# Substitutions in a nanobody against an archaeal Hsp20 protein

The target is an Hsp20/alpha crystallin family protein from a Nitrososphaerales archaeon.

Target sequence: MGEDETIETIKEIGKRIERLAKDPLESSTFFEFLYDAEKKELVPLTHIHETYDELIVKFDLPCVRREDIDIKCTDEILTIKARMTKGCRLTPFHSSKELEFERYRKSIRLPVLVDTDNAVATFKNGVLEIRLPKRSHGSEVKME

Starting nanobody, numbered sequentially along the chain: EVQLVESGGGLVQAGGSLRLSCVASGIISDDNIMAWYRQPPGNERDWVATIMGERIAYADSVKGRFTVSRDNAKNTLYLQMNSLEPEDTATYYCWDFDYQIWGQGTLVTVSS

All structures and binding outcomes here are computational estimates, and none has been measured.

## Variant 1: M52->Q and F97->Y

The starting nanobody is the first template, the design to beat. Its M52, in CDR2, rests against target F33, and its F97, in CDR3, against target F30. With M52->Q and F97->Y, it is predicted to bind about as well as before, so the template stays.

Q52 still meets F33, while Y97 moves to target L34 and L45. The nanobody shifts, gaining one hydrogen bond elsewhere and losing another, so the changes may cancel out.

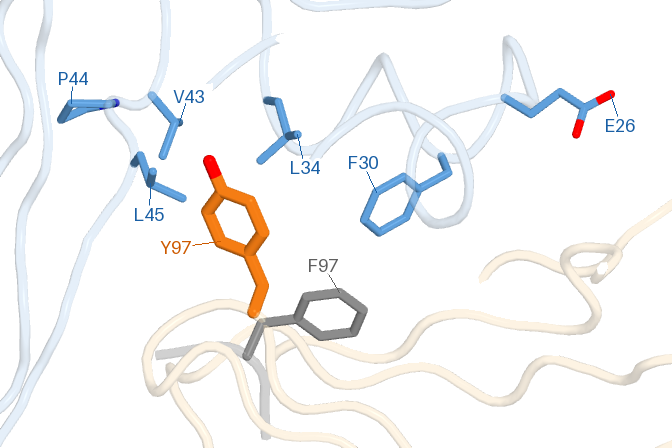
F97->Y near target F30, L34 and L45, with the old side chain in gray, the new one in orange and target residues in blue. These views use one predicted model apiece and draw its polar contacts as dashes; a bond that most other predictions lack is treated as absent in the text.

## Variant 2: I56->F and D98->A

I56->F enlarges a CDR2 residue that only grazes target F33. D98->A trims a CDR3 residue that forms a salt bridge with target K106, leans on target I48 and shares a backbone hydrogen bond with it. The pair is strongly disfavored by the calculation.

No reliable complex emerges. Losing the charge that pairs with K106 is a plausible cause, though this variant cannot separate the two substitutions.

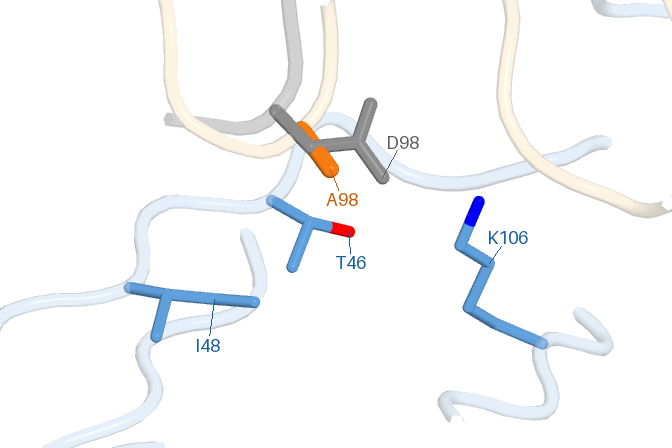
D98->A with target T46, I48 and K106.

## Variant 3: S29->G

S29, in CDR1, lies against target R109 and hydrogen-bonds to its backbone. S29->G removes the side chain. The variant is far more likely to bind, by the model, and becomes the template.

G29 hardly reaches R109, so its contacts do not explain the gain. The nanobody does settle differently, and serine may have held the loop in a less suitable arrangement.

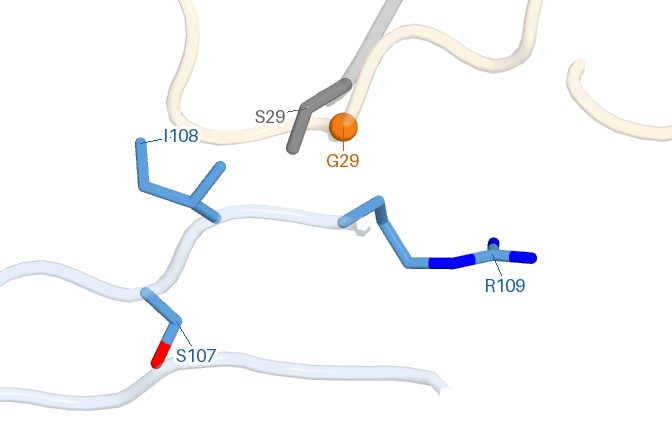
S29->G beside target S107, I108 and R109.

## Variant 4: G29->S and M52->Q

G29->S restores serine where glycine skims target R109, and M52->Q replaces a methionine now touching target F33 and V43. This variant is predicted to bind worse.

S29 contacts R109, and Q52 keeps only F33. Binder I27 parts from R109, and binder D31 from target K106. Reversing the previous gain probably accounts for some of the decline, although glutamine may contribute.

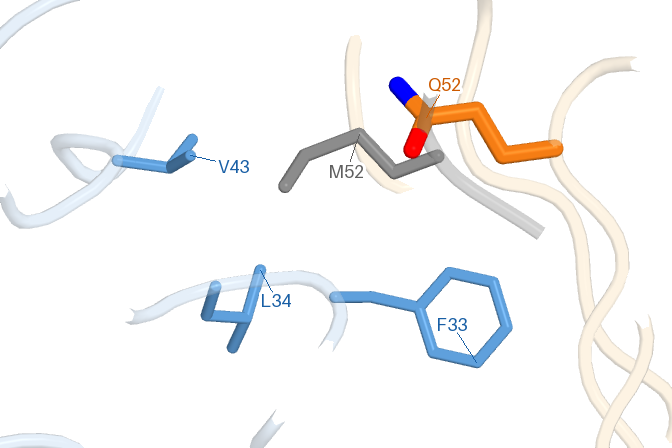
M52->Q with target F33, L34 and V43.

## Variant 5: I51->E, R55->S and Y99->N

In CDR2, I51 brushes target F33, while R55 rests on it and hydrogen-bonds to the backbone of target F33 and Y35. Y99, in CDR3, lies against target I48. The calculation strongly disfavors combining I51->E, R55->S and Y99->N.

The nanobody can no longer be placed with confidence. Shortening two contacting side chains could be responsible, as could putting a charge at a normally hydrophobic position.

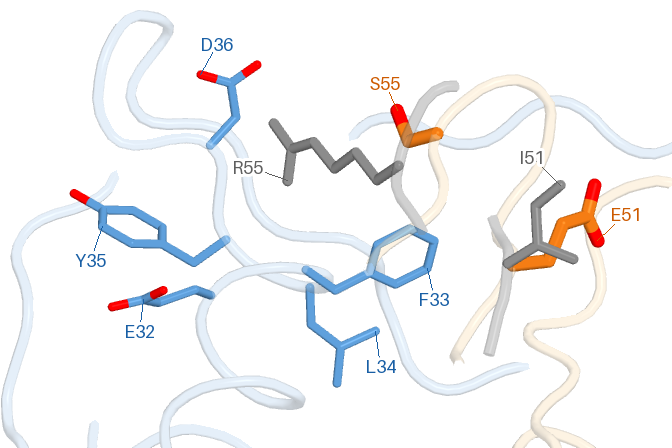
R55->S and I51->E near target E32 through D36.

## Variant 6: D98->N

D98->N keeps the side chain's size but removes its charge. In the template, D98 touches target T46 and I48, bonds to the I48 backbone and forms the salt bridge with target K106. The variant is predicted to bind much worse.

N98 still touches I48 and hydrogen-bonds to K106, but the salt bridge and backbone pairing are gone, and the nanobody shifts. So large a penalty for so small a change suggests that the negative charge matters.

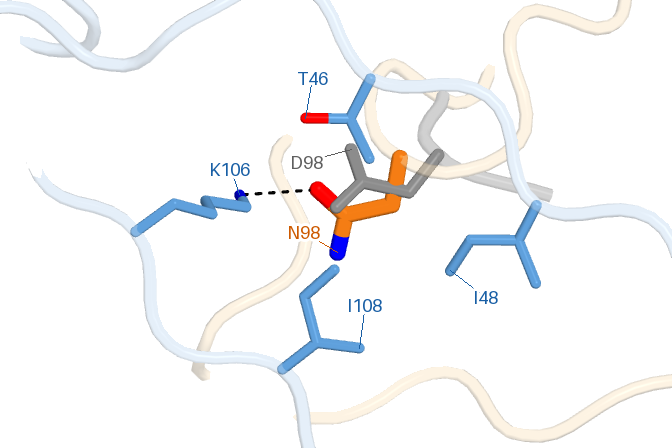
D98->N among target T46, I48, K106 and I108.

## Variant 7: M52->F and Y99->M

M52->F adds an aromatic ring where methionine meets target F33 and V43, and Y99->M removes one beside target I48. By the model, this variant is much less likely to bind.

Both new residues keep the same partners, so the contacts offer little explanation. The nanobody moves, which hints that shape matters as well as hydrophobicity at one or both sites.

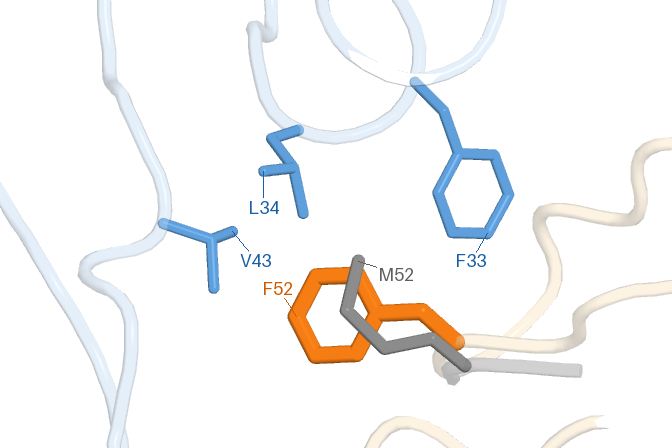
M52->F beside target F33, L34 and V43.

## Variant 8: N32->Y and Y58->G

N32->Y enlarges a CDR1 residue in only glancing contact with target I48, K106 and I108. Y58->G strips a CDR2 side chain that has no lasting target contact. The calculation favors the pair, and both enter the template.

Y32 nestles against I48 and I108 and hydrogen-bonds to the backbone of target R109. Binder D31 moves from K106 to I108 and the R109 backbone, and binder I27 reaches target P111. Tyrosine suits such a site, offering a ring to the isoleucines and a hydroxyl for hydrogen bonding. Since G58 still has no partner, Y32 is the likelier contributor, though it is not tested alone.

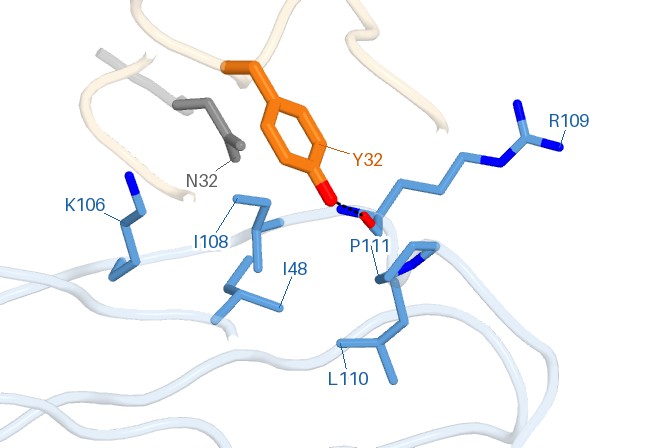
N32->Y with target I48, K106, I108 and R109.

## Variant 9: I27->T, Y32->L and D98->Q

I27->T alters the CDR1 contact with target P111, Y32->L replaces the ring on target I48 and I108, and D98->Q neutralizes the partner of target K106. Predicted binding is far worse.

The model finds no dependable arrangement. The charge loss echoes D98->N and could be enough by itself, so little can be concluded about the other two substitutions.

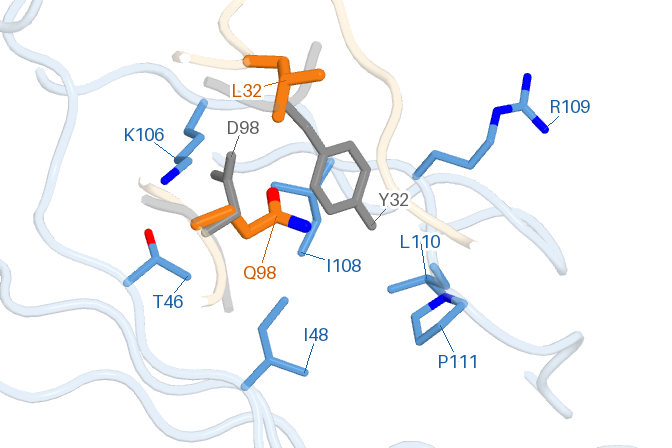
D98->Q and Y32->L near target I48, K106, I108 and R109.

## Variant 10: I33->L

I33->L moves the branch point of a CDR1 side chain that sits against target F30. The calculation has no clear preference, and the template keeps isoleucine.

L33 touches both F30 and F33 of the target, and binder W47 also reaches F30, but binder D31 and D98 lose contact with target I108. This aromatic patch seems to accept either aliphatic residue.

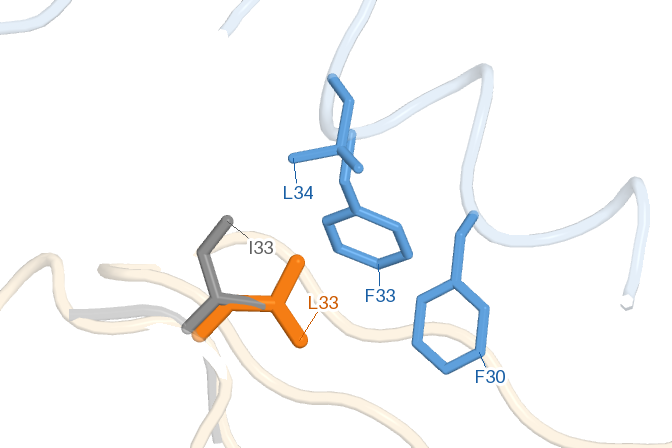
I33->L beside target F30, F33 and L34.

## Variant 11: Q100->F

Q100, in CDR3, lies against target H47 and hydrogen-bonds to the backbone of target T46. Q100->F exchanges its amide for a ring, and the variant is disfavored by the calculation.

F100 keeps H47 and adds target I13 and R16, but the hydrogen bond disappears. Binder W95 also loses target F30, and binder F97 loses target L34 and L45. The new contacts apparently fail to repay those given up.

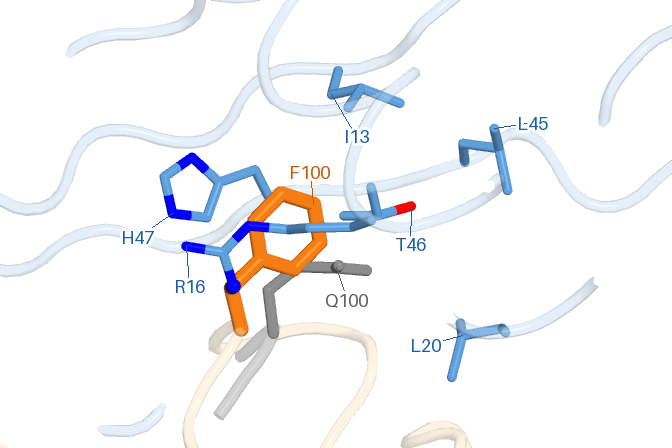
Q100->F with target I13, R16, T46 and H47.

## Variant 12: Y32->G and Y99->D

Y32->G deletes the side chain that spans target I48, I108 and R109. Y99->D puts an acid where tyrosine touches target I48 and P111. The result is far less likely to bind, by the model.

No trustworthy structure is available to inspect. Removing two rings from around I48, and adding a charge there, probably leaves this hydrophobic surface poorly matched.

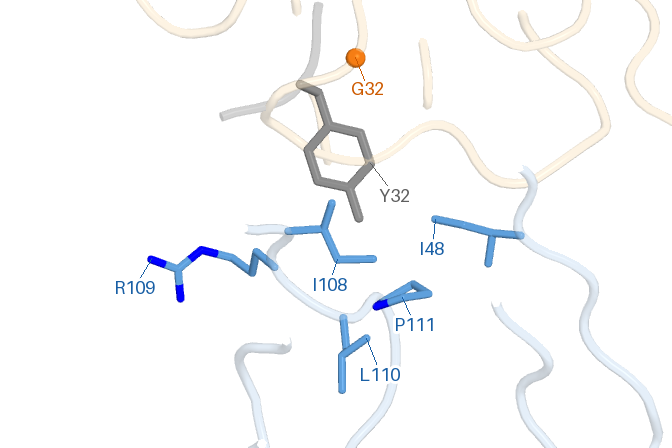
Y32->G near target I48, I108 and R109.

## Variant 13: Y32->R

Y32->R places a long, positive side chain where tyrosine covers target I48 and I108 and bonds to the target R109 backbone. It is predicted to bind much worse.

R32 finds no stable partner, and as the nanobody shifts, its I27, W47 and W95 each lose a contact. A flexible, charged residue seems a poor substitute for a ring against two isoleucines.

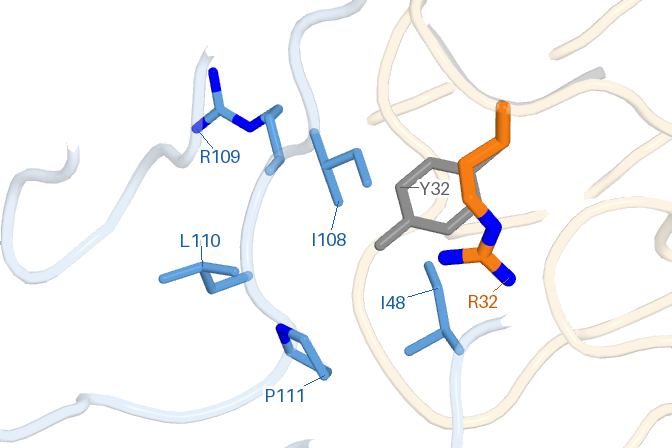
Y32->R with target I48, I108, R109 and P111.

## Variant 14: Y32->W and D98->G

Y32->W enlarges the ring on target I48 and I108, while D98->G removes the side chain paired with target K106. Together they are heavily disfavored by the calculation.

The binding geometry is left uncertain. Because losing D98 could explain the result, this variant does not establish whether tryptophan fits at position 32.

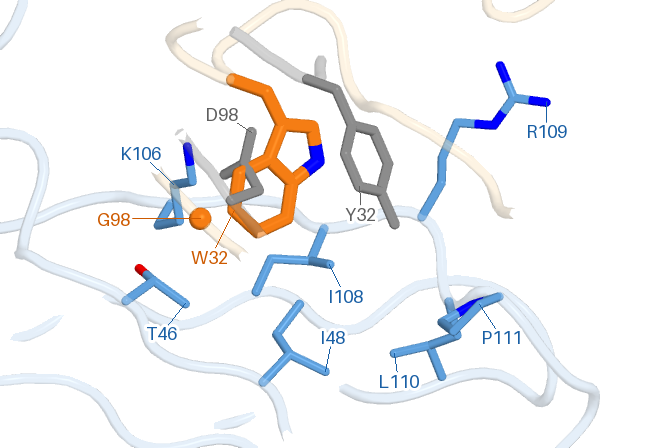
Y32->W and D98->G among target I48, K106, I108 and R109.

## Variant 15: G29->D, D31->S and I56->F

G29 now has no persistent target contact, D31 touches target I108 and bonds to the target R109 backbone, and I56 grazes target F33. With G29->D, D31->S and I56->F, the nanobody is predicted to bind better and becomes the template.

D29 lies against R109 and forms a salt bridge with it. S31 preserves the contacts of D31, and F56 remains marginal. In effect, the loop's negative charge moves to where it can meet the arginine. That is a plausible source of the gain, though none of the three substitutions is isolated.

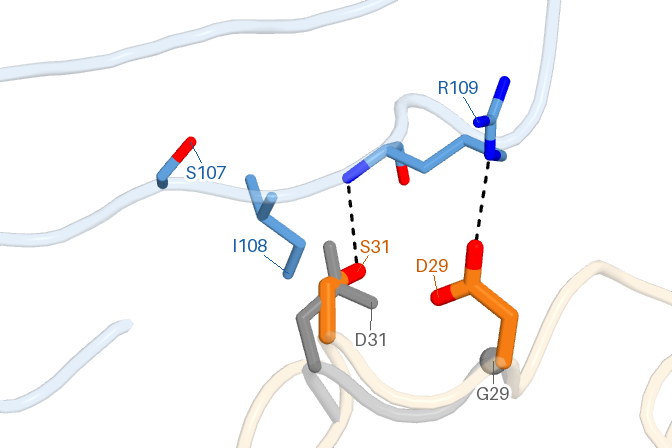
D31->S and G29->D beside target S107, I108 and R109.

## Variant 16: D29->S, S31->D and F97->Y

D29->S removes the acid paired with target R109, and S31->D returns one beside target I108. F97->Y adds a hydroxyl to a ring surrounded by target L25, F30, L34, V43 and L45. By the model, binding becomes much less likely.

S29 scarcely meets R109, while D31 keeps the contacts of S31. Y97 bonds to the backbone of target P44 but retains only L34 and L45 of its hydrophobic neighbors. Tyrosine made little difference alongside M52->Q in variant 1, so the cost may lie in S29, in disturbing a now more enclosed F97, or in both.

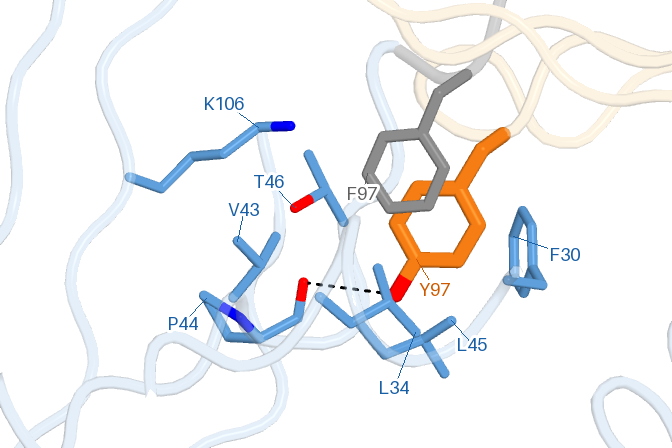
F97->Y with target F30, L34, V43, P44 and L45.

## Variant 17: I27->D and D98->L

I27->D puts a charge where isoleucine rests on target R109 and P111. D98->L makes the partner of target K106 nonpolar. The calculation strongly disfavors this variant.

It yields no credible complex. Leucine cannot form the salt bridge, and aspartate is probably a poor match for proline, so either substitution could contribute.

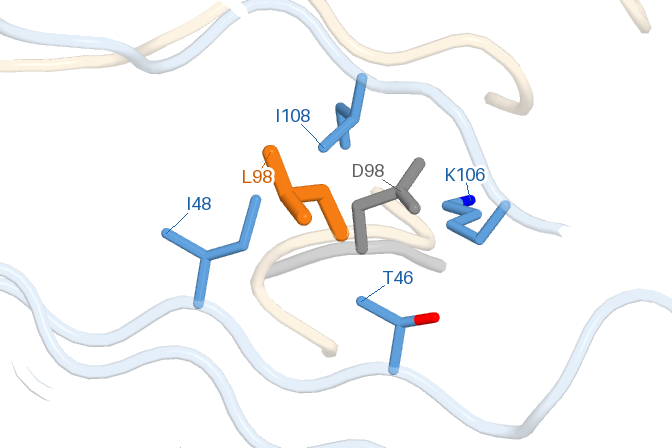
D98->L, overlaid on the template's pose, with target T46, I48, K106 and I108.

## Variant 18: Y32->I

Y32->I keeps a hydrophobic residue at the position facing target I48, I108 and the R109 backbone, but drops the ring and hydroxyl. The variant is predicted to bind far worse.

I32 makes no lasting contact, and neighboring S31 loses its hold on I108 and R109. Hydrophobicity alone appears insufficient without tyrosine's reach and hydrogen bonding.

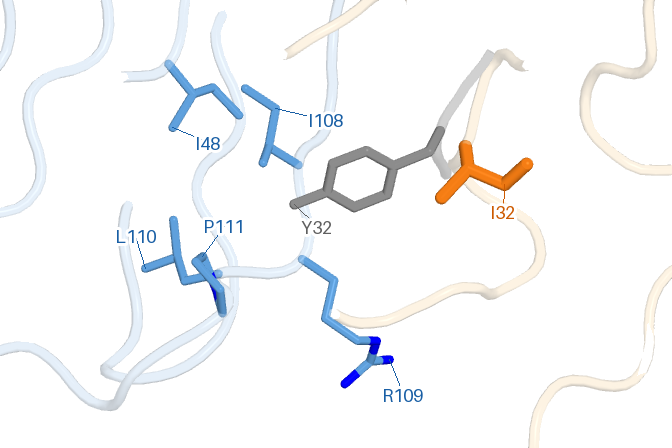
Y32->I near target I48, I108 and R109.

## The resulting design

Variant 15 is the best overall and is predicted to bind far better than the starting nanobody, with a confidently modelled interface. It carries S29->D (by way of glycine), D31->S, N32->Y, I56->F and Y58->G.

Final sequence: EVQLVESGGGLVQAGGSLRLSCVASGIIDDSYIMAWYRQPPGNERDWVATIMGERFAGADSVKGRFTVSRDNAKNTLYLQMNSLEPEDTATYYCWDFDYQIWGQGTLVTVSS

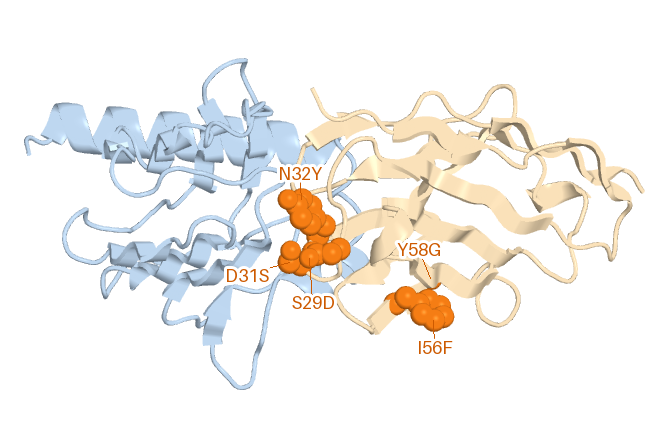
The final complex, with the target in pale blue, the nanobody in pale orange and side chains that differ from the start as orange spheres.

## What this target wants from a binder

The predictions most clearly favor aspartate at binder position 98 and tyrosine at 32, both supported by single substitutions. D98 pairs with target K106 and the I48 backbone, while Y32 covers target I48 and I108 and bonds to the R109 backbone. Every variant that replaces either residue is strongly disfavored. At position 29, glycine is preferred to serine, and an aspartate facing R109 is favored further when accompanied by S31 and F56.

The target's hydrophobic patch around F30 and F33 supports much of the remaining modelled interface. Binder I33, T50, M52, W95 and F97 gather there, and leucine serves about as well as isoleucine at 33. Nearby, the predictions prefer hydrogen-bonding glutamine to phenylalanine at 100. Keeping I27, M52, R55, F97 and Y99 is prudent, although they are changed only in combinations.

The predictions argue against neutralizing position 98, putting a short or charged residue at 32, returning serine to 29, or trading established hydrogen bonds and packing for extra bulk.